# A helical minibinder against a bacterial dehydratase

A loop tryptophan offers its broad indole ring at one end of this site on a dehydratase from Gammaproteobacteria. Beyond it lie a helix bearing small residues and a leucine, a nearby proline, and two arginines.

Target sequence: MLDTQRDTPADYSDALYRVYFEVGEWQQIALGAISAFLLERSRDHPAFHFDPASVQRVDHGYALDLPMQLIPEVVRALAERNVAVYQVVRRGRV

Starting binder sequence: NKKVKKALKKVRKIILILQILANTVYTIIGSLQELYKKLKKKAKKKGDKKKAKKLKKIIDKLIDIFIELQDLLQEYYDLEEELEEEINN

The predicted pose of the binder on its target:
């Protein structure tokens, strides 16, 4: 079976992608939104592991490793808290 | 205008306190998750498995608290924004 879904939105595997979220002002709000979503997910889905220390503050945002399917959910979590998102950059598969 | 500035000062103080508390809870969750991983990996007896289950429940409650703190913070952020608008930056 060929992995034709790698690096596409159809990748439903547990493979992790390094993702940078460039966000607006008030970095505490953005960190809170990301952390709350991922902690809630890890509580509700025992197979999903989230290390709170793995979220890296870089430039004007945050970088972290996420399964493909969680990328849009993090964007939604940021939007629900009125955090402006200027870029979502998938830097590559980990 | 004086009343609005006084209220803004109070709201900002509350935000700072809640941010510190949320950050503290976040750090504790991380530390306890590391302990849980070690305890679960080494659990071989019934008593060890019971201890791991208790720790998991504590972690889950702390996650609930963190989420509630973020929701409360959002309410105060919204109030701060309203008060700043009344001052007509």
């Amino acid at each position: 079976m060929l992995d034709t879904q790698r690096d596409t939105p159809a990748d439903y595997s547990d493979a992790l992608y390094r993702v940078y979220f460039e966000v607006g002002e008030w970095q505490q709000i953005a960190l809170g939104a990301i952390s709350a979503f991922l902690l809630e997910r890890s509580r509700d889905h025992p197979a999903f592991h989230f290390d709170p220390a793995s979220v890296q503050r870089v430039d004007h945002g945050y970088a972290l490793d996420l399964p493909m399917q969680l990328i849009p959910e993090v964007v939604r979590a940021l939007a629900e808290r009125n955090v402006a998102v200027y870029q979502v950059v998938r830097r590559g598969r980990v | 205008n004086k009343k609005v500035k006084k209220a803004l000062k109070k709201v900002r103080k509350i935000i700072l306190i809640l941010q510190i508390l949320a950050n503290t809870v976040y750090t504790i969750i991380g530390s306890l998750q590391e302990l849980y991983k070690k305890l679960k990996k080494k659990a071989k007896k019934k008593g060890d498995k019971k201890k791991a289950k208790k720790l998991k429940k504590i972690i889950d409650k702390l996650i609930d608290i963190f989420i509630e703190l973020q929701d409360l913070l959002q309410e105060y952020y919204d109030l701060e924004e309203e008060l700043e608008e009344e001052i007509n930056n």

All structures and binding effects described here are computed, and none is measured.

Binder helix 1 initially reaches target Q28, S35, L39 and P52. Helix 2 lays I63, F66 and I67 along the target helix, while its D64 and D71 form salt bridges with target R43 and R81. Each variant is made from the reference, meaning the best design so far.

## The tryptophan loop and the arginines

The first variant combines Q19→N and E80→D. Binder Q19 rests against target Q28, while binder E80 has no steady partner. Under these mutations, predicted affinity moves upward, and the variant becomes the reference. N19 only grazes target Q27 and Q28, but D80 and binder Y77 now meet target W26, and binder I15 reaches Q27. Shorter side chains may let the loop settle closer, though neither mutation can be credited alone.

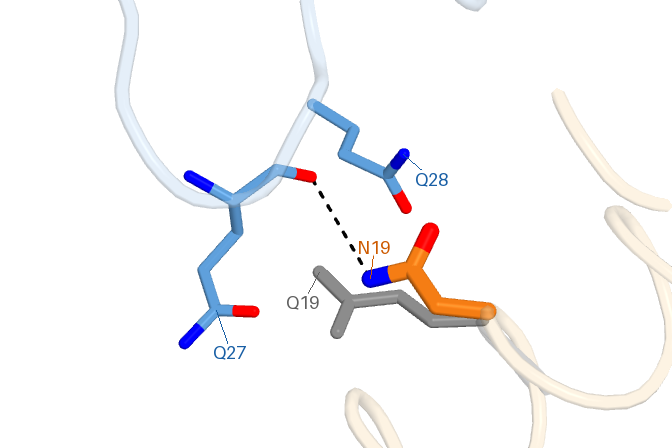
Q19→N beside target Q27 and Q28, with the old side chain gray, the new one orange and target residues blue. These views use one predicted model apiece and draw its polar contacts as dashes; the text goes by what most predictions agree on, which may be fewer bonds.

I15→L, Q74→M and D78→E alter binder residues that respectively touch target W26 and Q27, lean on R81 and brush N82. Binding-wise, the variant is predicted to be impaired. M74 and E78 keep their neighbors, but L15 leaves the loop and binder D80 loses W26. Loosened packing around the tryptophan is the likeliest cost.

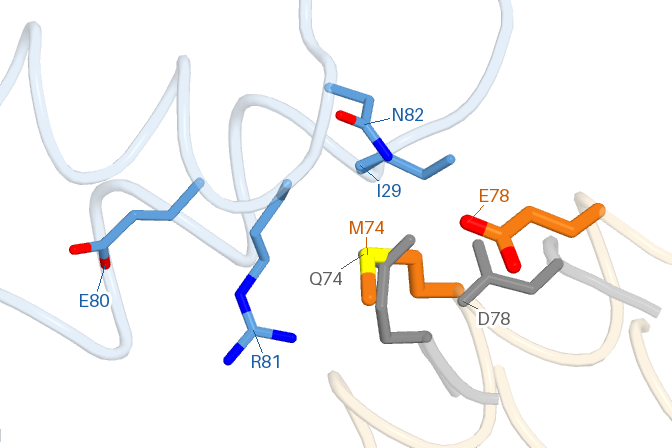
Q74→M and D78→E near target I29, E80, R81 and N82.

D60→Y and Q74→V replace polar binder residues lying against target R43 and R81. The binder bearing them is predicted to underperform the reference by a wide margin. Both new residues still touch their arginines, but binder I63 loses R43 and I15 loses target Q27. A bulky ring or a branched valine may disturb how the helices sit.

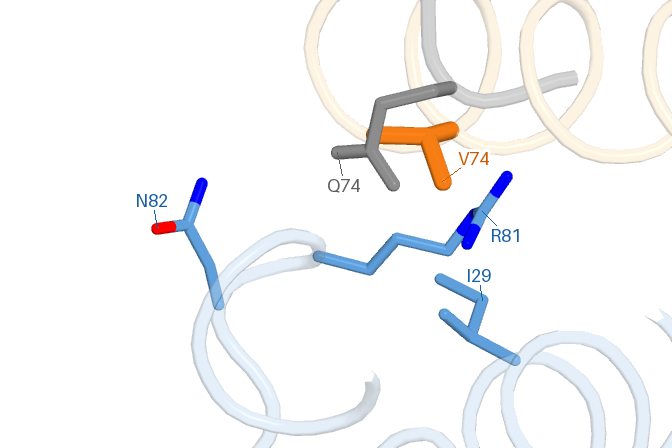
Q74→V near target I29, R81 and N82.

## The surface around target L39 and P52

I29→V and I63→V each remove a carbon from a binder isoleucine touching target L39; I63 also meets R43. Assessed for binding to the target, the variant is expected to hold less strongly than the reference. V63 retains both partners, whereas V29 scarcely reaches L39, suggesting that this leucine needs fuller hydrophobic cover.

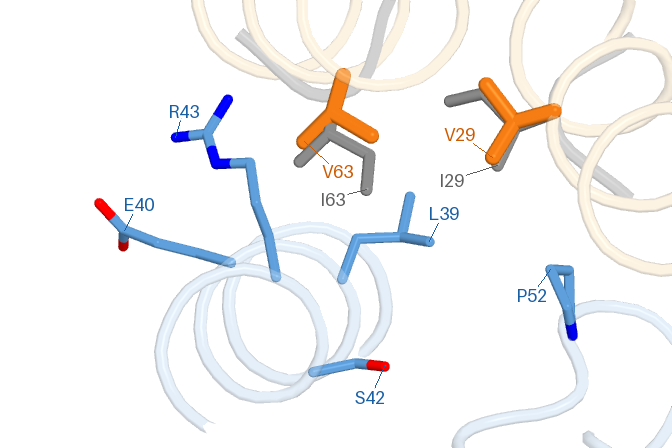
I63→V and I29→V around target L39, E40, R43 and P52.

Next come Y26→F and Q33→H. Binder Y26 contacts target S35, L39 and P52, hydrogen-bonding to S35 and the P52 backbone, and binder Q33 also rests on P52. Introducing the pair decreases predicted affinity. F26 keeps the packing without the hydrogen bonds, and H33 finds no steady partner. Either loss could be responsible.

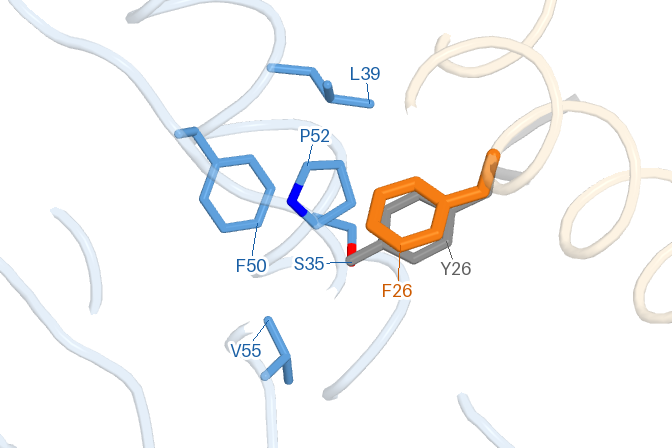
Y26→F among target S35, L39, F50 and P52.

Y26→L replaces the same hydrogen-bonded tyrosine, alongside I20→D and L69→I at binder positions without steady target contact. Under these mutations, computed affinity rises, and all three are carried forward. L26 fits against target S35 and P52, and binder N19 settles onto Q28, while D20 and I69 remain unengaged. A compact aliphatic group may suit this spot better than a ring, although the other mutations could contribute indirectly.

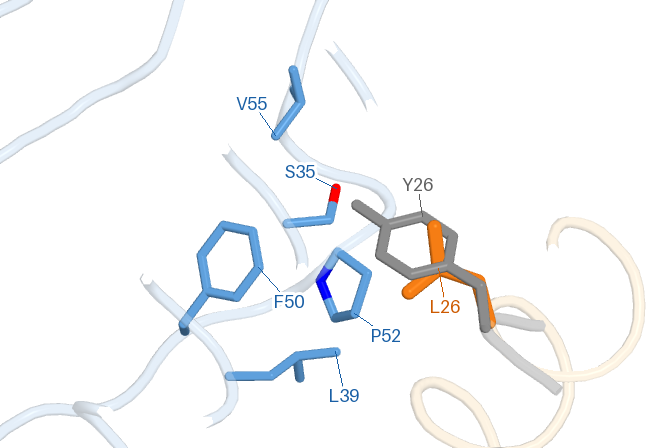
Y26→L among target S35, L39, F50 and P52.

## Along both binder helices

R12→Y, N19→R and L26→M all fall on helix 1, where R12 grazes target W26, N19 meets Q28, and L26 covers S35 and P52. In binding terms, the variant is predicted to be severely impaired. The binder shifts: M26 lies on target V75, L78, A79 and V85, R19 brushes E22 and Y86, and Y12 has no stable contact. The longer residues at 19 and 26 may fit the original site poorly.

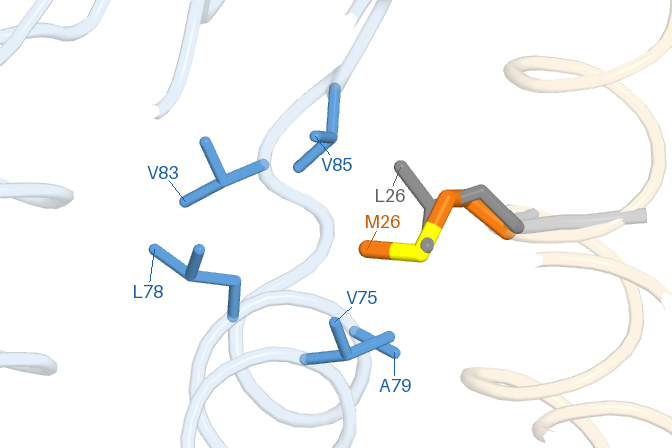
L26→M near target V75, L78, A79 and V85, with the old binder laid onto the new pose.

R12→K, I67→F and Y77→R change the binder's light touch on target W26, its contact with E40, and its ring against W26, Q27 and I29, respectively. This binder falls far below the reference in the prediction. It docks differently, with F67 on target I71, V88, V89 and R90, R77 hydrogen-bonded to the target Y86 backbone, and K12 unengaged. Removing one aromatic ring and adding another elsewhere plausibly favors a different surface.

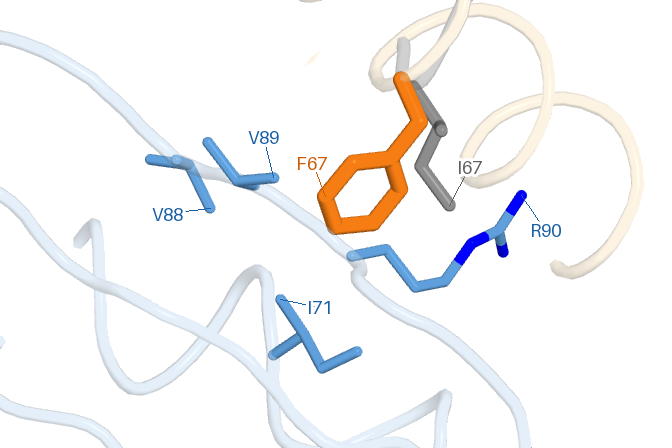
I67→F near target I71, V88, V89 and R90, with the old binder laid onto the new pose.

G30→L enlarges a binder glycine just touching target P52, and Q74→E adds charge where the binder grazes target I29 and R81. The variant is expected to bind far less strongly than the reference. It cannot be placed reliably, so its contacts are unknown. Leucine may be too large for the space beside the proline.

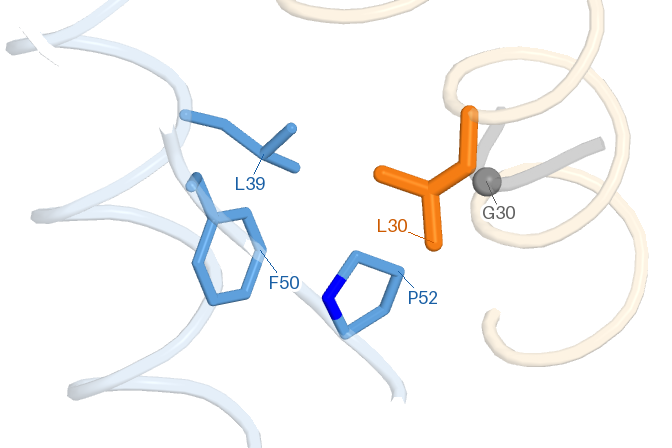
G30→L near target L39, F50 and P52.

L16→M, N23→A and D71→F replace binder residues that respectively brush target Q27, hydrogen-bond to Q28 and pair with R81. Introducing them sharply lowers modelled affinity. M16 and A23 make no steady contact, and F71 hardly reaches R81. New hydrogen bonds from binder N19 and Y77 to the Q27 backbone apparently cannot repay the lost polar interactions.

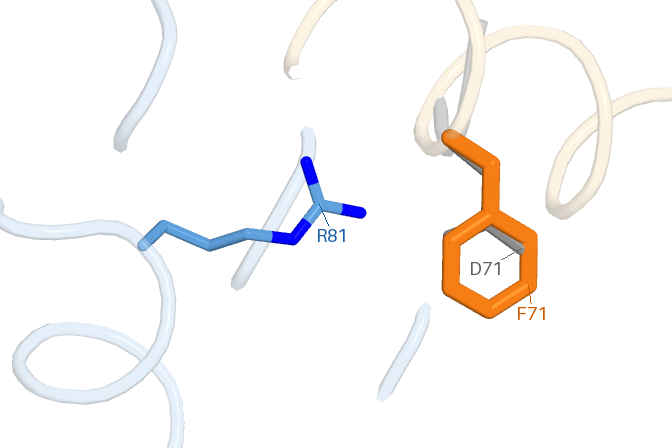
D71→F beside target R81.

I67→L reshapes the binder residue lying on target E40, while L21→I and K61→E affect positions with no lasting target contact. Under this combination, predicted affinity hardly moves, and the reference stays. L67 retains E40 and adds target A36, suggesting that either aliphatic isomer can serve here.

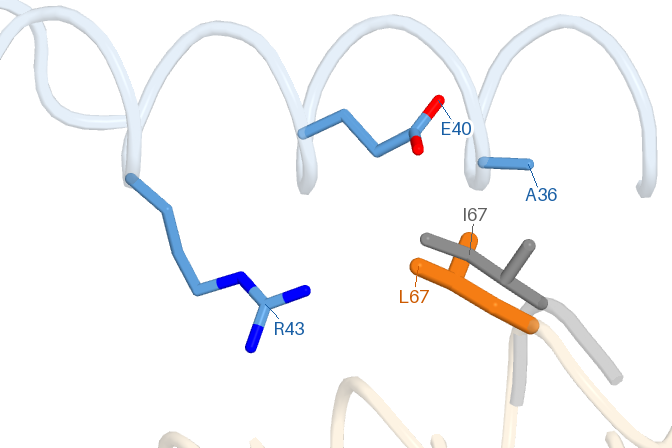
I67→L near target A36, E40 and R43.

N19→Q and D80→E restore the starting residues where the binder touches target Q28 and W26, and L26→F replaces the leucine on S35 and P52. Binding-wise, the variant is predicted to be greatly impaired. Q19 gains a hydrogen bond to Q28 and F26 adds target L39, but binder E80 only skims W26. Weaker tryptophan packing or an awkward ring may outweigh those gains.

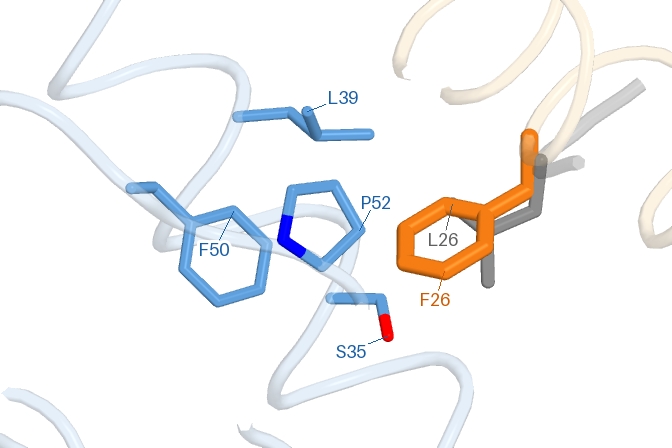
L26→F among target S35, L39, F50 and P52.

L26→M and I67→N exchange the binder's branched hydrophobic residues on target S35 and P52 and on E40. The binder bearing both is computed to underperform the reference. M26 keeps the same partners, and N67 hydrogen-bonds to E40. Methionine's flexibility may carry a cost, as may stripping water from an amide where hydrocarbon sufficed.

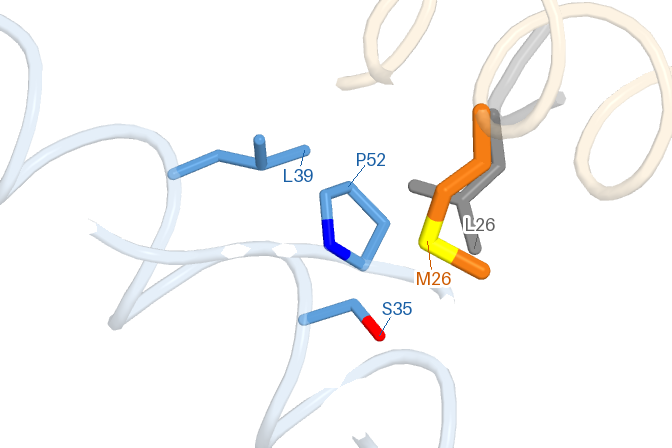
L26→M beside target S35, L39 and P52.

## The polar rim and the central helix

L16→K, N23→L and Q33→H span helix 1. L16 skims target Q27, N23 hydrogen-bonds to Q28, and Q33 lies loosely by L39, S42 and F50 through P52. Assessed against the target, the variant is predicted to bind less strongly than the reference. K16 still skims Q27 and H33 hydrogen-bonds to target H49, but L23 merely brushes Q28 and L31. As with N23→A, losing the amide's hydrogen bond is a plausible cause.

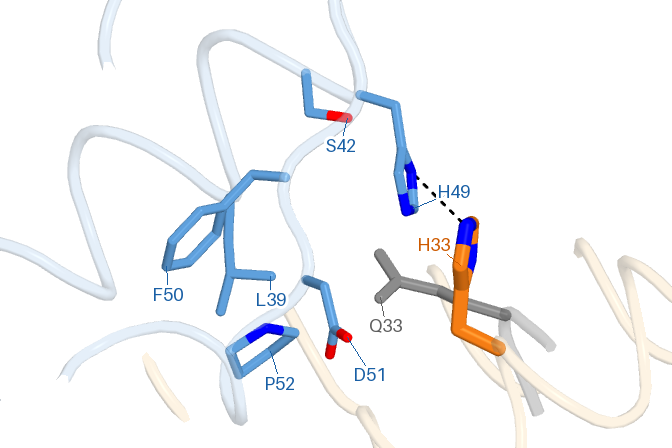
Q33→H near target H49, F50, D51 and P52.

F66→T removes the binder ring covering target S35, A36 and L39, and D71→V removes the partner of target R81. Introducing both greatly decreases predicted affinity. No dependable binding arrangement emerges, perhaps because central packing and a salt bridge disappear together.

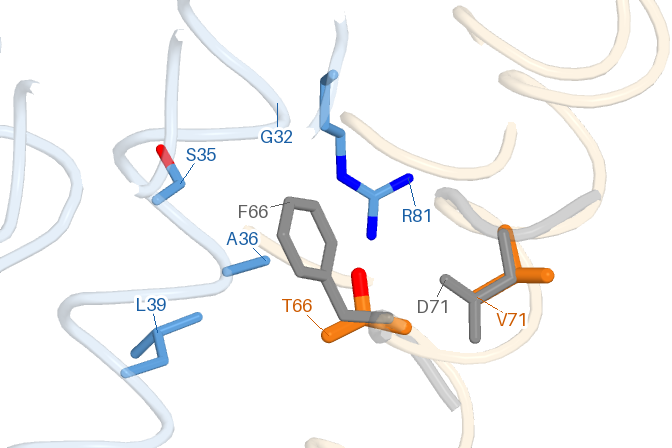
F66→T and D71→V near target S35, A36, L39 and R81, with the variant laid onto the earlier design's pose.

Q33→E charges the binder amide lying loosely beside target F50 and D51, while D80→E lengthens the acid on W26. Under these mutations, computed affinity drops steeply. E33 just grazes F50, binder E80 trades W26 for a faint touch on Q27, and binder I15 loses both W26 and Q27. Repulsion from D51 may contribute, and glutamate at 80 again accompanies poor tryptophan contact.

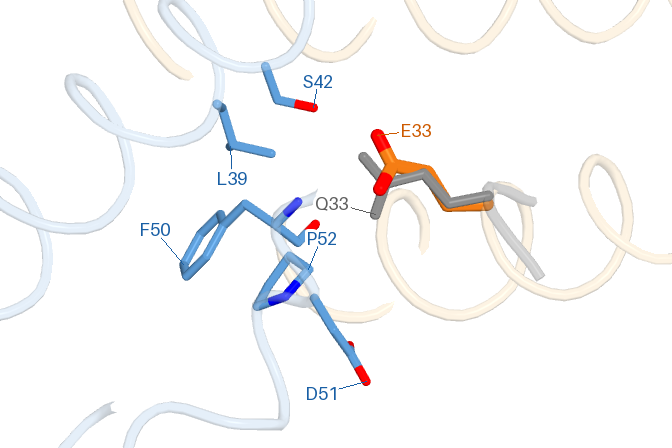
Q33→E near target S42, F50, D51 and P52.

R12→V, I15→N and F66→I alter binder residues that respectively graze target W26, press on W26 and Q27, and cover S35, A36 and L39. Predicted binding is heavily impaired. V12 and N15 lack steady partners, and I66 reaches only A36. The binder also loses its N23 hydrogen bond and D71 salt bridge, suggesting that hydrophobic packing helps align the polar contacts.

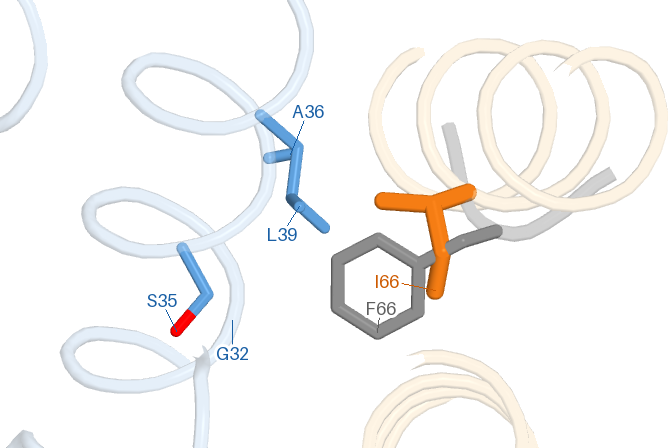
F66→I among target G32, S35, A36 and L39.

L21→I, G30→S and D60→N change a binder leucine without steady contact, the glycine skimming target P52, and the aspartate that rests on R43 with a backbone hydrogen bond. The binder bearing them is predicted to outperform the reference, and replaces it. S30 hydrogen-bonds to target D51 and sits against P52, N60 keeps only its packing on R43, and I21 remains unengaged. Serine's small polar group offers the clearest explanation, though its effect is not isolated.

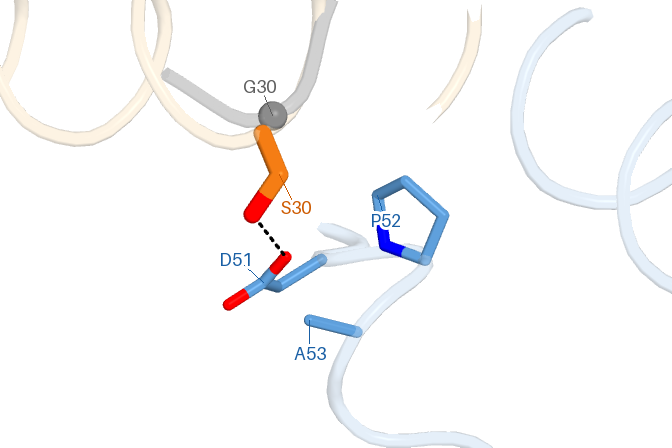
G30→S beside target D51, P52 and A53.

## The whole interface

This last variant is the best overall, with a confidently modelled interface and far stronger predicted binding than the start. It carries Q19→N, I20→D, L21→I, Y26→L, G30→S, D60→N, L69→I and E80→D.

Final binder sequence: NKKVKKALKKVRKIILILNDIANTVLTIISSLQELYKKLKKKAKKKGDKKKAKKLKKIINKLIDIFIEIQDLLQEYYDLDEELEEEINN

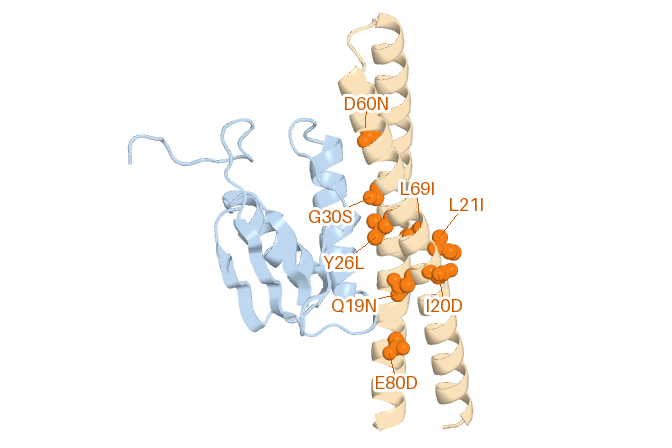
The final complex, with the target pale blue, the binder pale orange and side chains that differ from the start as orange spheres.

Because mutations come in groups, preferences at single positions remain inferences. The predictions favor a hydrophobic center: binder F66 over target S35, A36 and L39, isoleucines at 29 and 63 against L39, leucine at 26 by P52, and isoleucine or leucine at 67. Around target W26, they favor binder I15, aromatic Y77 and the short acid D80.

At the polar edges, they favor binder asparagines at 19 and 23 facing target Q28, serine at 30 for D51, neutral glutamine at 33 for the F50 backbone, and aspartates at 64 and 71 for R43 and R81. They disfavor variants that put bulk at binder positions 30 or 60, phenylalanine or methionine at 26, or glutamate at 33 or 80. The same holds for variants that replace binder Q74, trim the hydrophobic center, or remove the polar groups at 23 and 71.